# Mutating a minibinder against a LytTR family regulator

A tyrosine, with a broad ring to pack against and a hydroxyl to hydrogen bond with, sits on a helix of the target, a two-component transcriptional regulator of the LytTR family from Flavobacterium. It shares that surface with isoleucine, lysines and several neutral polar side chains.

Target sequence: MISKKLNILIIEDEYITQKSIEKNLIVLGHNVKGRAMDYDKAISILNEENIDFAIIDINIKGQKKGTDIGTYITNHKKIPFVYLTSYSDTKTIRSAIETEPYGYLVKPFQQHDLLTAIEIALINFNKEIGKSELPQIQIKIGDKSIKLNLDAILFVESDKNYVNIHTNKEIYKYRNTLHEFQENLPSNFVQTHKSFIVNFNCITSVSKNLIEINEFKIPISKSFKENIDIYLTNTKK

Starting minibinder, 75 residues: SMTPEELFFNLDDALLNLAIMLDIGKEDLSPKNMRTVERIQRELKRKIRRLVRELARRGQAEGQRRWDAFKRRFM

Predicted starting complex, target first:
Amino acid sequence: MISKKLNILIIEDEYITQKSIEKNLIVLGHNVKGRAMDYDKAISILNEENIDFAIIDINIKGQKKGTDIGTYITNHKKIPFVYLTSYSDTKTIRSAIETEPYGYLVKPFQQHDLLTAIEIALINFNKEIGKSELPQIQIKIGDKSIKLNLDAILFVESDKNYVNIHTNKEIYKYRNTLHEFQENLPSNFVQTHKSFIVNFNCITSVSKNLIEINEFKIPISKSFKENIDIYLTNTKK
Amino acid sequence: SMTPEELFFNLDDALLNLAIMLDIGKEDLSPKNMRTVERIQRELKRKIRRLVRELARRGQAEGQRRWDAFKRRFM
């Protein structure tokens, strides 16, 4: 049972299919705020209208696919979405999974399947929003005040009188020492080298002298190996 | 393999979708879109008749009553 009325965008290039989805959503108690048959129209609506949820057919006409719209939402809009798919193309399903949608709906579907897919997507999305409310750090760079989610910081590197704060989006250059900056960080940020602090929630591997975060290779010096051992000893699963 | 409850669930869903397709068919549609609506209507009617027959085979005459009431209201 859906308790909240959503402003939904439908992306589907077959007119009758799009109208059918629209009428089913209205029966379920939702607003259909937009309808698009291609990428450009979908992006326009996402930027111009208050959209709470998207239903995206993977196979739409044009150079861009439904999965490109999913990627855009993930990167820029942060709303829940589900893909419409068919059983006929396993490559399409694999590429759709990589965009991390909040659900899938296989055509042909019943109204109950549509209701269930929306409810599951909302549950999964709300779990992720809860995680994004985790602590932030505020830093001042010039005249600007910038808020960073602590979970977005991968590692911190000293550079003379500055620290380079490496995040998943960009690098912030902040006037501070590593020691001073670390005082504002929780215990999962461990100094591994005189020049590096590493977010241990982000590491992909640890070896004798090296920590890897994706493609980045961060050294471990002898004098700092104990910090890693202490962290691992104090962390229980 | 379906239970009577599942058969009624599927019947009610098919009836809802047929009502939706009948309503869409009232629009001023292109010839291509009208052919698509008419095809879907035929497929839904076949599915409904199949579900009604199976419910009747299981002693569930309510299936036919729902179909007859639907036809009176929407067709």
């Amino acid at each position: 049972m859906i308790s909240k009325k959503l402003n939904i965008l439908i992306i589907e290039d077959e007119y009758i299919t799009q109208k059918s989805i629209e009428k089913n959503l209205i029966v379920l108690g939702h607003n259909v705020k937009g309808r698009a048959m291609d990428y450009d129209k979908a992006i326009s609506i996402l930027n111009e209208e208050n959209i709470d949820f998207a239903i995206i057919d993977i196979n739409i006409k044009g150079q861009k696919k439904g999965t490109d719209i999913g990627t855009y939402i993930t990167n820029h809009k942060k709303i829940p979405f589900v893909y419409l798919t068919s059983y006929s193309d396993t490559k399409t399903i694999r590429s759709a999974i990589e965009t991390e949608p909040y659900g899938y709906l296989v055509k042909p579907f019943q109204q109950h399947d549509l209701l269930t897919a929306i409810e599951i997507a909302l549950i999964n999305f709300n779990k992720e929003i809860g995680k994004s409310e985790l602590p932030q750090i505020q830093i001042k760079i010039g005249d600007k005040s910038i808020k960073l989610n602590l979970d977005a910081i991968l590692f911190v590197e000293s550079d003379k009188n500055y620290v380079n704060i490496h995040t998943n989006k960009e690098i912030y250059k902040y006037r501070n020492t590593l020691h001073e900056f670390q005082e504002n960080l929780p215990s999962n940020f461990v100094q591994t080298h005189k020049s590096f602090i590493v977010n241990f929630n982000c590491i992909t591997s640890v070896s004798k002298n090296l920590i890897e975060i994706n493609e980045f290779k961060i050294p471990i010096s002898k004098s700092f190996k104990e910090n890693i051992d202490i962290y691992l000893t104090n962390t229980k699963k | 393999s379906m239970t009577p409850e599942e058969l009624f669930f599927n019947l009610d869903d098919a009836l809802l979708n047929l009502a939706i397709m009948l309503d869409i068919g009232k629009e001023d549609l292109s010839p291509k879109n009208m052919r698509t609506v008419e095809r879907i209507q035929r497929e839904l009617k076949r599915k409904i008749r199949r579900l009604v027959r199976e419910l009747a085979r299981r002693g569930q005459a309510e299936g036919q009553r729902r179909w007859d009431a639907f036809k009176r209201r929407f067709m």

All structures and outcomes here were predicted by computer, and none was tested in an experiment. Each variant was made by mutating the working design, meaning the best binder so far, and was compared with it. The starting sequence had no reliably predicted position on the target.

## D13->E and L16->T

The predicted affinity of the variant with D13->E and L16->T came out behind that of the starting design. In the binder's first helix, an acid grew longer and a leucine gave way to threonine, which generally suits helices less well. Neither design could be placed with confidence, so no contacts explained the decline. Both mutations were dropped.

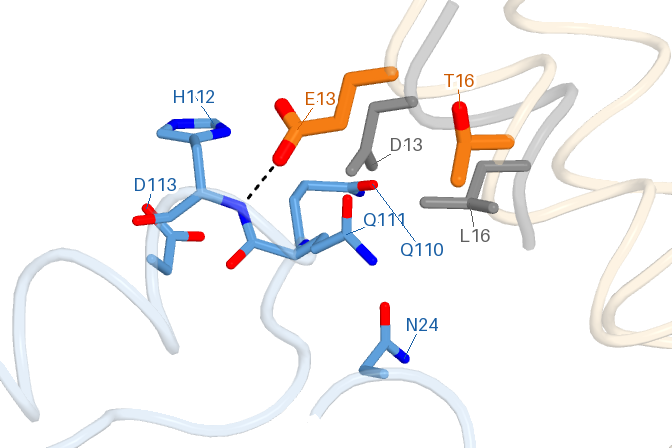
D13->E and L16->T near target N24, Q110, Q111 and H112, with old side chains in gray, new ones in orange and target residues in blue. In every panel, a dashed line is a polar contact in that particular model; a bond that most other predictions lack is treated as absent in the text.

## F9->L and N33->Q

Following F9->L and N33->Q, predicted binding was reduced. The binder lost an aromatic ring in its first helix and gained a longer amide in its second. Its placement remained uncertain, leaving the cause unknown, and the starting sequence stayed the working design.

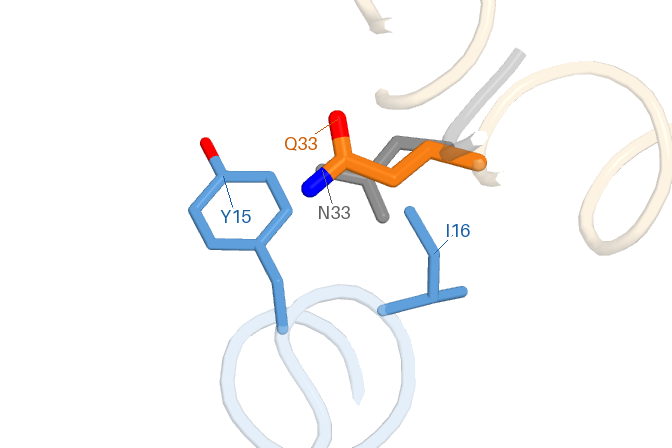
N33->Q with target Y15 and I16.

## M21->Q and V37->A

With M21->Q and V37->A in place, modelled binding was far stronger than for the working design. The binder now settled into a definite pose. On its first helix, Q21 formed a hydrogen bond with target S20, while A37 on the second rested against target I16.

An amide is a better partner than methionine for a serine hydroxyl, and the small alanine may have let the binder approach more closely. Neither mutation was tested alone, so the credit belonged to the pair, and both were carried forward.

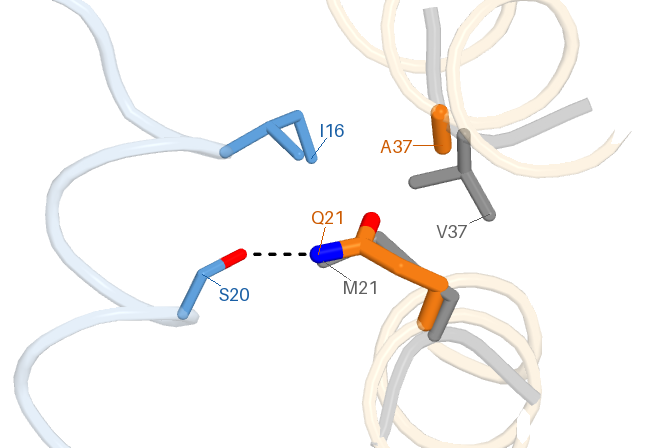
M21->Q and V37->A with target I16 and S20.

## L16->S and L29->M

Once L16->S and L29->M were in the sequence, computed affinity was lower. Binder L16 had packed against target Q111, which serine hardly reached. In the binder's loop, L29 had lain against target Y15 and I16, whereas methionine found no lasting contact.

Elsewhere, binder E27 gained a salt bridge to target K23, and binder N17 lost its hydrogen bond to target N24. The new charge pair apparently could not offset the losses, and the variant was set aside.

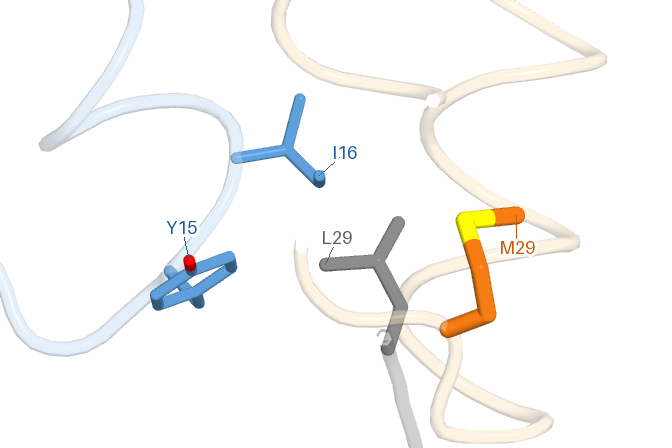
L29->M with target Y15 and I16.

## F9->W and N10->D

The binder bearing F9->W and N10->D was predicted to underperform the working design by a wide margin. Binder F9 had leaned on target H112, and binder N10 had hydrogen bonded to target Q110, but the variant had no dependable pose. Tryptophan may have been too bulky, or aspartate, which is charged and lacks asparagine's hydrogen bond donor, may have suited the glutamine poorly. Neither was kept.

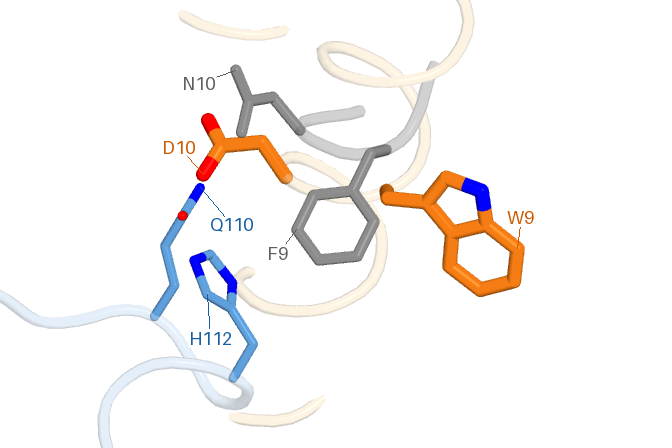
F9->W and N10->D, laid onto the earlier design's pose, with target Q110 and H112.

## D23->E and E27->Q

Set against the working design, the variant with D23->E and E27->Q came out far behind in predicted affinity. Binder D23 had formed a salt bridge with target K23, and binder E27 a hydrogen bond with target Y15. Afterwards the binder could not be placed reliably.

Both mutations were conservative, yet one lengthened an acid and the other removed a negative charge near the target's lysines. Either could have upset the fit, and both were discarded.

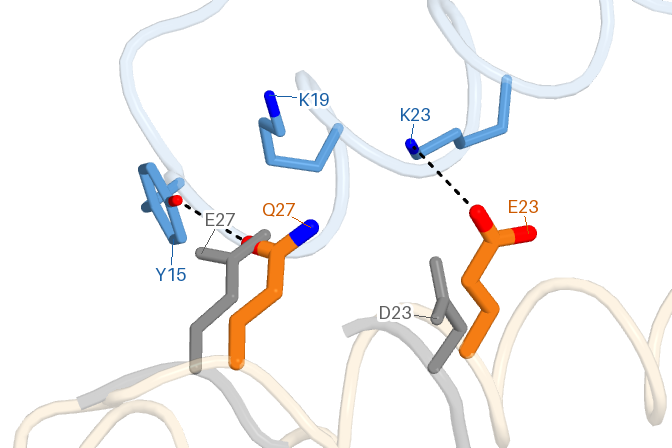
D23->E and E27->Q with target Y15, K19 and K23.

## F9->M and E27->Y

Following F9->M and E27->Y, modelled binding was sharply reduced. No clear pose replaced the one in which binder F9 met target H112 and binder E27 bonded to target Y15. Each position had now been changed in two variants that lost their pose, suggesting that the phenyl ring and the acid mattered, although neither was changed alone. The working design stood.

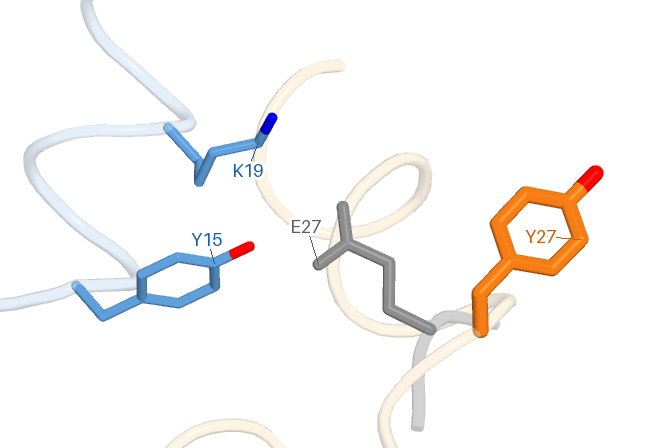
E27->Y, laid onto the earlier design's pose, with target Y15 and K19.

## N17->Q

With N17->Q in place, predicted binding was far stronger than for the working design. This residue on the binder's first helix hydrogen bonded to target N24 both before and after, so the contacts alone did not explain the gain. Glutamine carries the same amide one carbon farther out, which may have allowed better bond geometry. The mutation joined the working design.

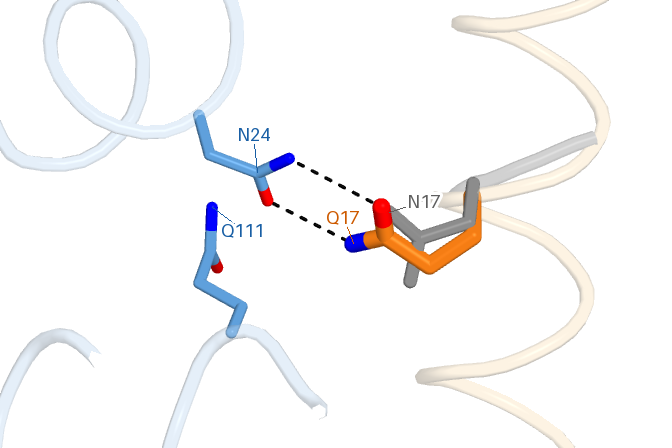
N17->Q with target N24 and Q111.

## L16->P and L29->E

Once L16->P and L29->E were introduced, expected affinity was much lower. Binder L16 had packed against target Q111 and binder L29 against target Y15 and I16, and without them the pose became uncertain. Proline probably disturbed the first helix, while glutamate offered a charge to a largely nonpolar patch. As with the earlier serine and methionine pair, the two effects could not be separated. Both leucines stayed.

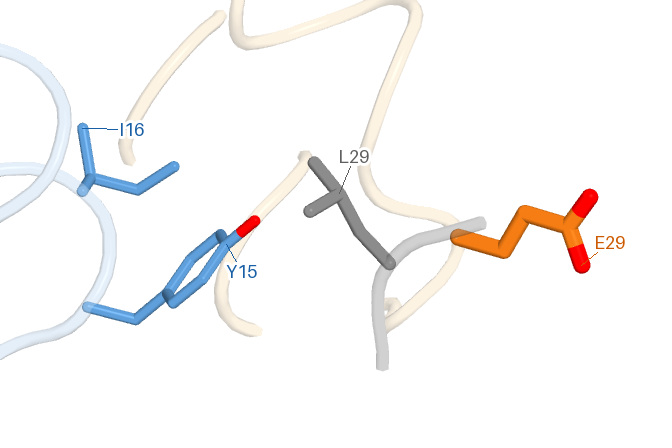
L29->E with target Y15 and I16.

## N33->F

The binder bearing N33->F fell far short of the working design in predicted binding. Phenylalanine packed against target Y15 and I16, just as asparagine had, but binder L29 lost contact with target I16. A hydrophobic ring can look well suited to such a patch, yet here it seemed to unsettle the neighboring loop. It was not retained.

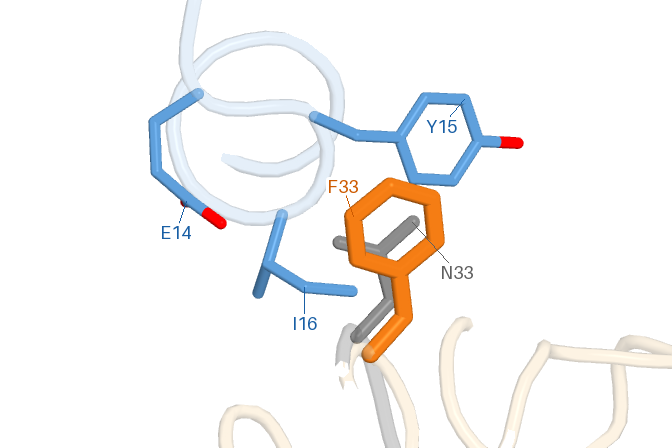
N33->F with target E14, Y15 and I16.

## N33->T

The computed affinity of the N33->T variant came out far behind that of the working design. Threonine still touched target I16 but no longer target Y15. Binder L29 again came off target I16, and binder E27 lost a salt bridge to target K19.

Since a large replacement and a small one both cost loop contacts, bulk alone was an unlikely explanation. Asparagine may have helped hold the loop in position, and it remained.

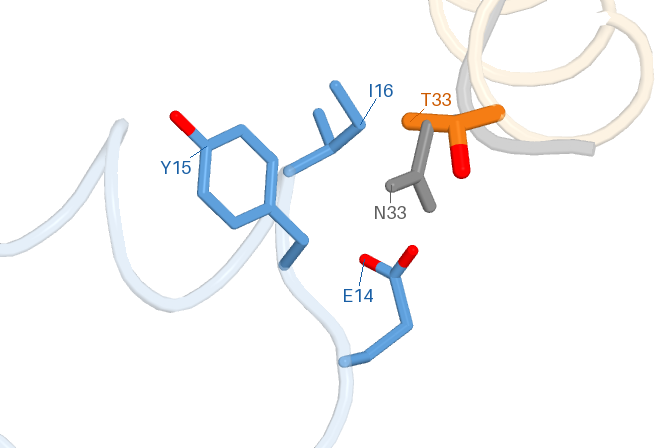
N33->T with target E14, Y15 and I16.

## I40->N and L44->Y

Following I40->N and L44->Y, predicted binding was enhanced. Both lay on the binder's second helix, where position 40 only grazed target I16 and position 44 made no persistent target contact, before or after. The contacts therefore did not explain the improvement, though an effect on the binder's own fold was possible. Both mutations entered the working design.

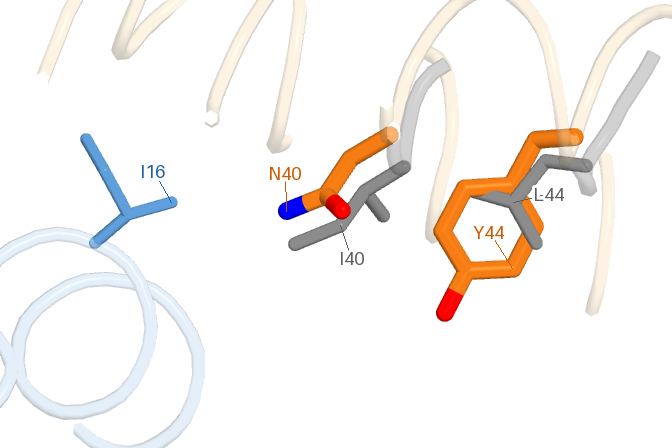
I40->N and L44->Y with target I16.

## I20->V and I24->V

With I20->V and I24->V in place, modelled binding was far weaker than for the working design. Binder I20 had packed against target K23 and N24, whereas V20 met target S20 and K23. Binder I24 had spanned target K19, S20 and K23, but V24 reached only the lysines. Binder D23 also came to pack against target K23.

Each valine was just one carbon smaller, but together they probably fitted less snugly along the target helix, where lysine stems provide nonpolar surface. The isoleucines were kept.

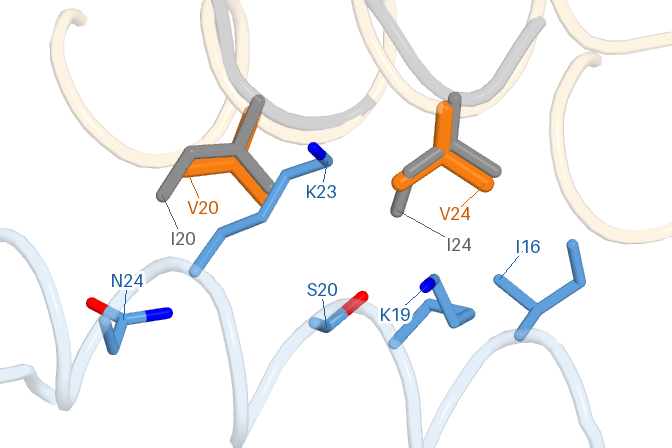
I20->V and I24->V with target I16, K19, S20, K23 and N24.

## D23->K

Once D23->K was in the sequence, predicted affinity was much lower. The binder's aspartate had formed a salt bridge with target K23. The new lysine packed against that same residue, bringing two positive charges together. Trading attraction for repulsion was the likely cause, and the mutation was rejected.

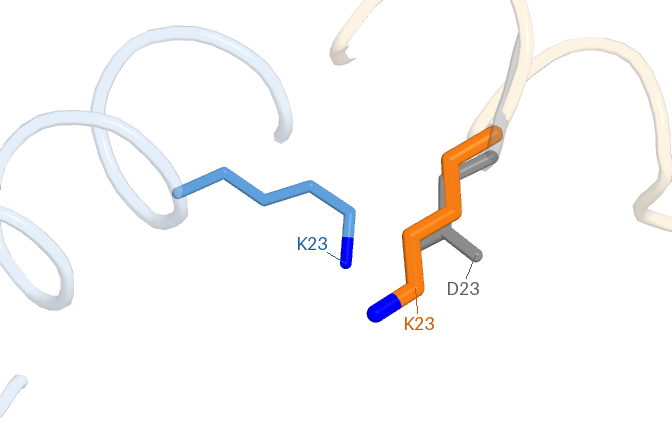
Binder D23->K with target K23.

## I24->H

The binder bearing I24->H greatly underperformed the working design in the predictions. Where isoleucine had covered target K19, S20 and K23, histidine lay against target I16 and K19 and hydrogen bonded to the side chain and backbone of target S20. Binder I20 also shifted its packing from target N24 to S20.

New hydrogen bonds need not help, because polar groups must give up water to form them. Here they apparently did not repay the altered packing, and binder I24 stayed.

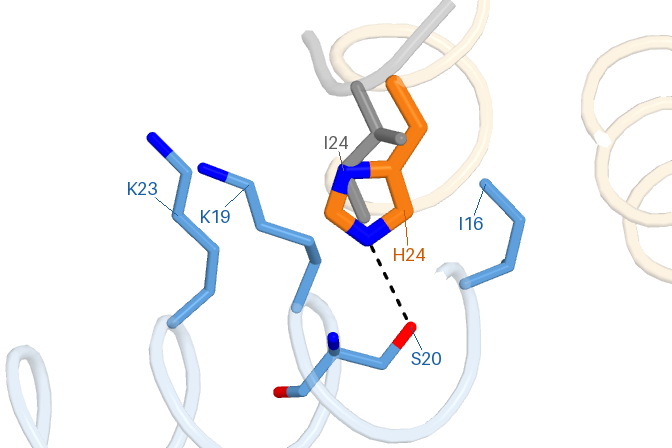
I24->H with target I16, K19, S20 and K23.

## Q17->H and A37->M

In expected affinity, the variant with Q17->H and A37->M came out behind the working design. Binder H17 kept the hydrogen bond to target N24 and added packing against target Q110 and Q111. Binder M37 pressed on target I16, which A37 by then only brushed, and binder I20 gained contact with target S20.

These added contacts did not explain the decline, although the larger side chains may have strained the fit. Neither mutation was carried forward.

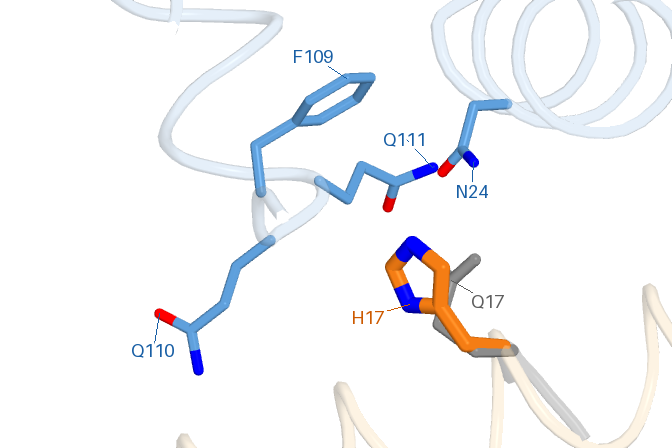
Q17->H with target N24, F109, Q110 and Q111.

## The design with N17->Q, M21->Q, V37->A, I40->N and L44->Y

The best design overall carried these five mutations. It had a confidently modelled interface and was predicted to bind far better than the starting design.

Final sequence: SMTPEELFFNLDDALLQLAIQLDIGKEDLSPKNMRTAERNQREYKRKIRRLVRELARRGQAEGQRRWDAFKRRFM

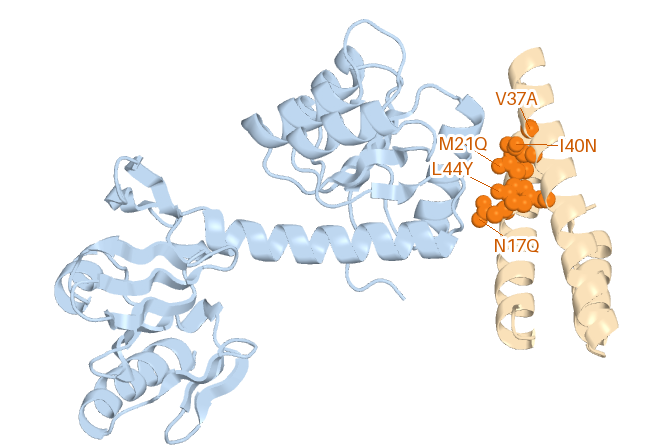
The whole final complex, with the target in pale blue, the binder in pale orange and side chains that differ from the start as orange spheres.

The predictions favored a binder whose first helix carried most of the interface. Its isoleucines at 20 and 24 covered the target helix from K19 to N24, its glutamines at 17 and 21 bonded to target N24 and S20, and its aspartate at 23 paired with target K23. Only Q17 was shown to bring a predicted gain on its own. Earlier in that helix, binder F9 and L16 supplied nonpolar packing against target H112 and Q111, while binder N10 and D13 supplied polar partners for target Q110 and the backbone of target Q111.

Around target Y15 and I16, the predictions favored leucine at binder position 29 and asparagine at 33, with binder T36 also against the isoleucine and a small alanine at 37. An acid at binder position 27 served both target Y15 and K19. Binder N40 and Y44 were favored as a pair, for reasons that remained unclear.

The predictions argued against a positive charge at binder position 23, histidine at 24, shortening both isoleucines, and phenylalanine or threonine at 33. Paired mutations that removed binder F9, E27 or the leucines at 16 and 29 also fared poorly. Extra contacts did not guarantee better predicted binding, especially when a new side chain cost its neighbors the contacts they already had.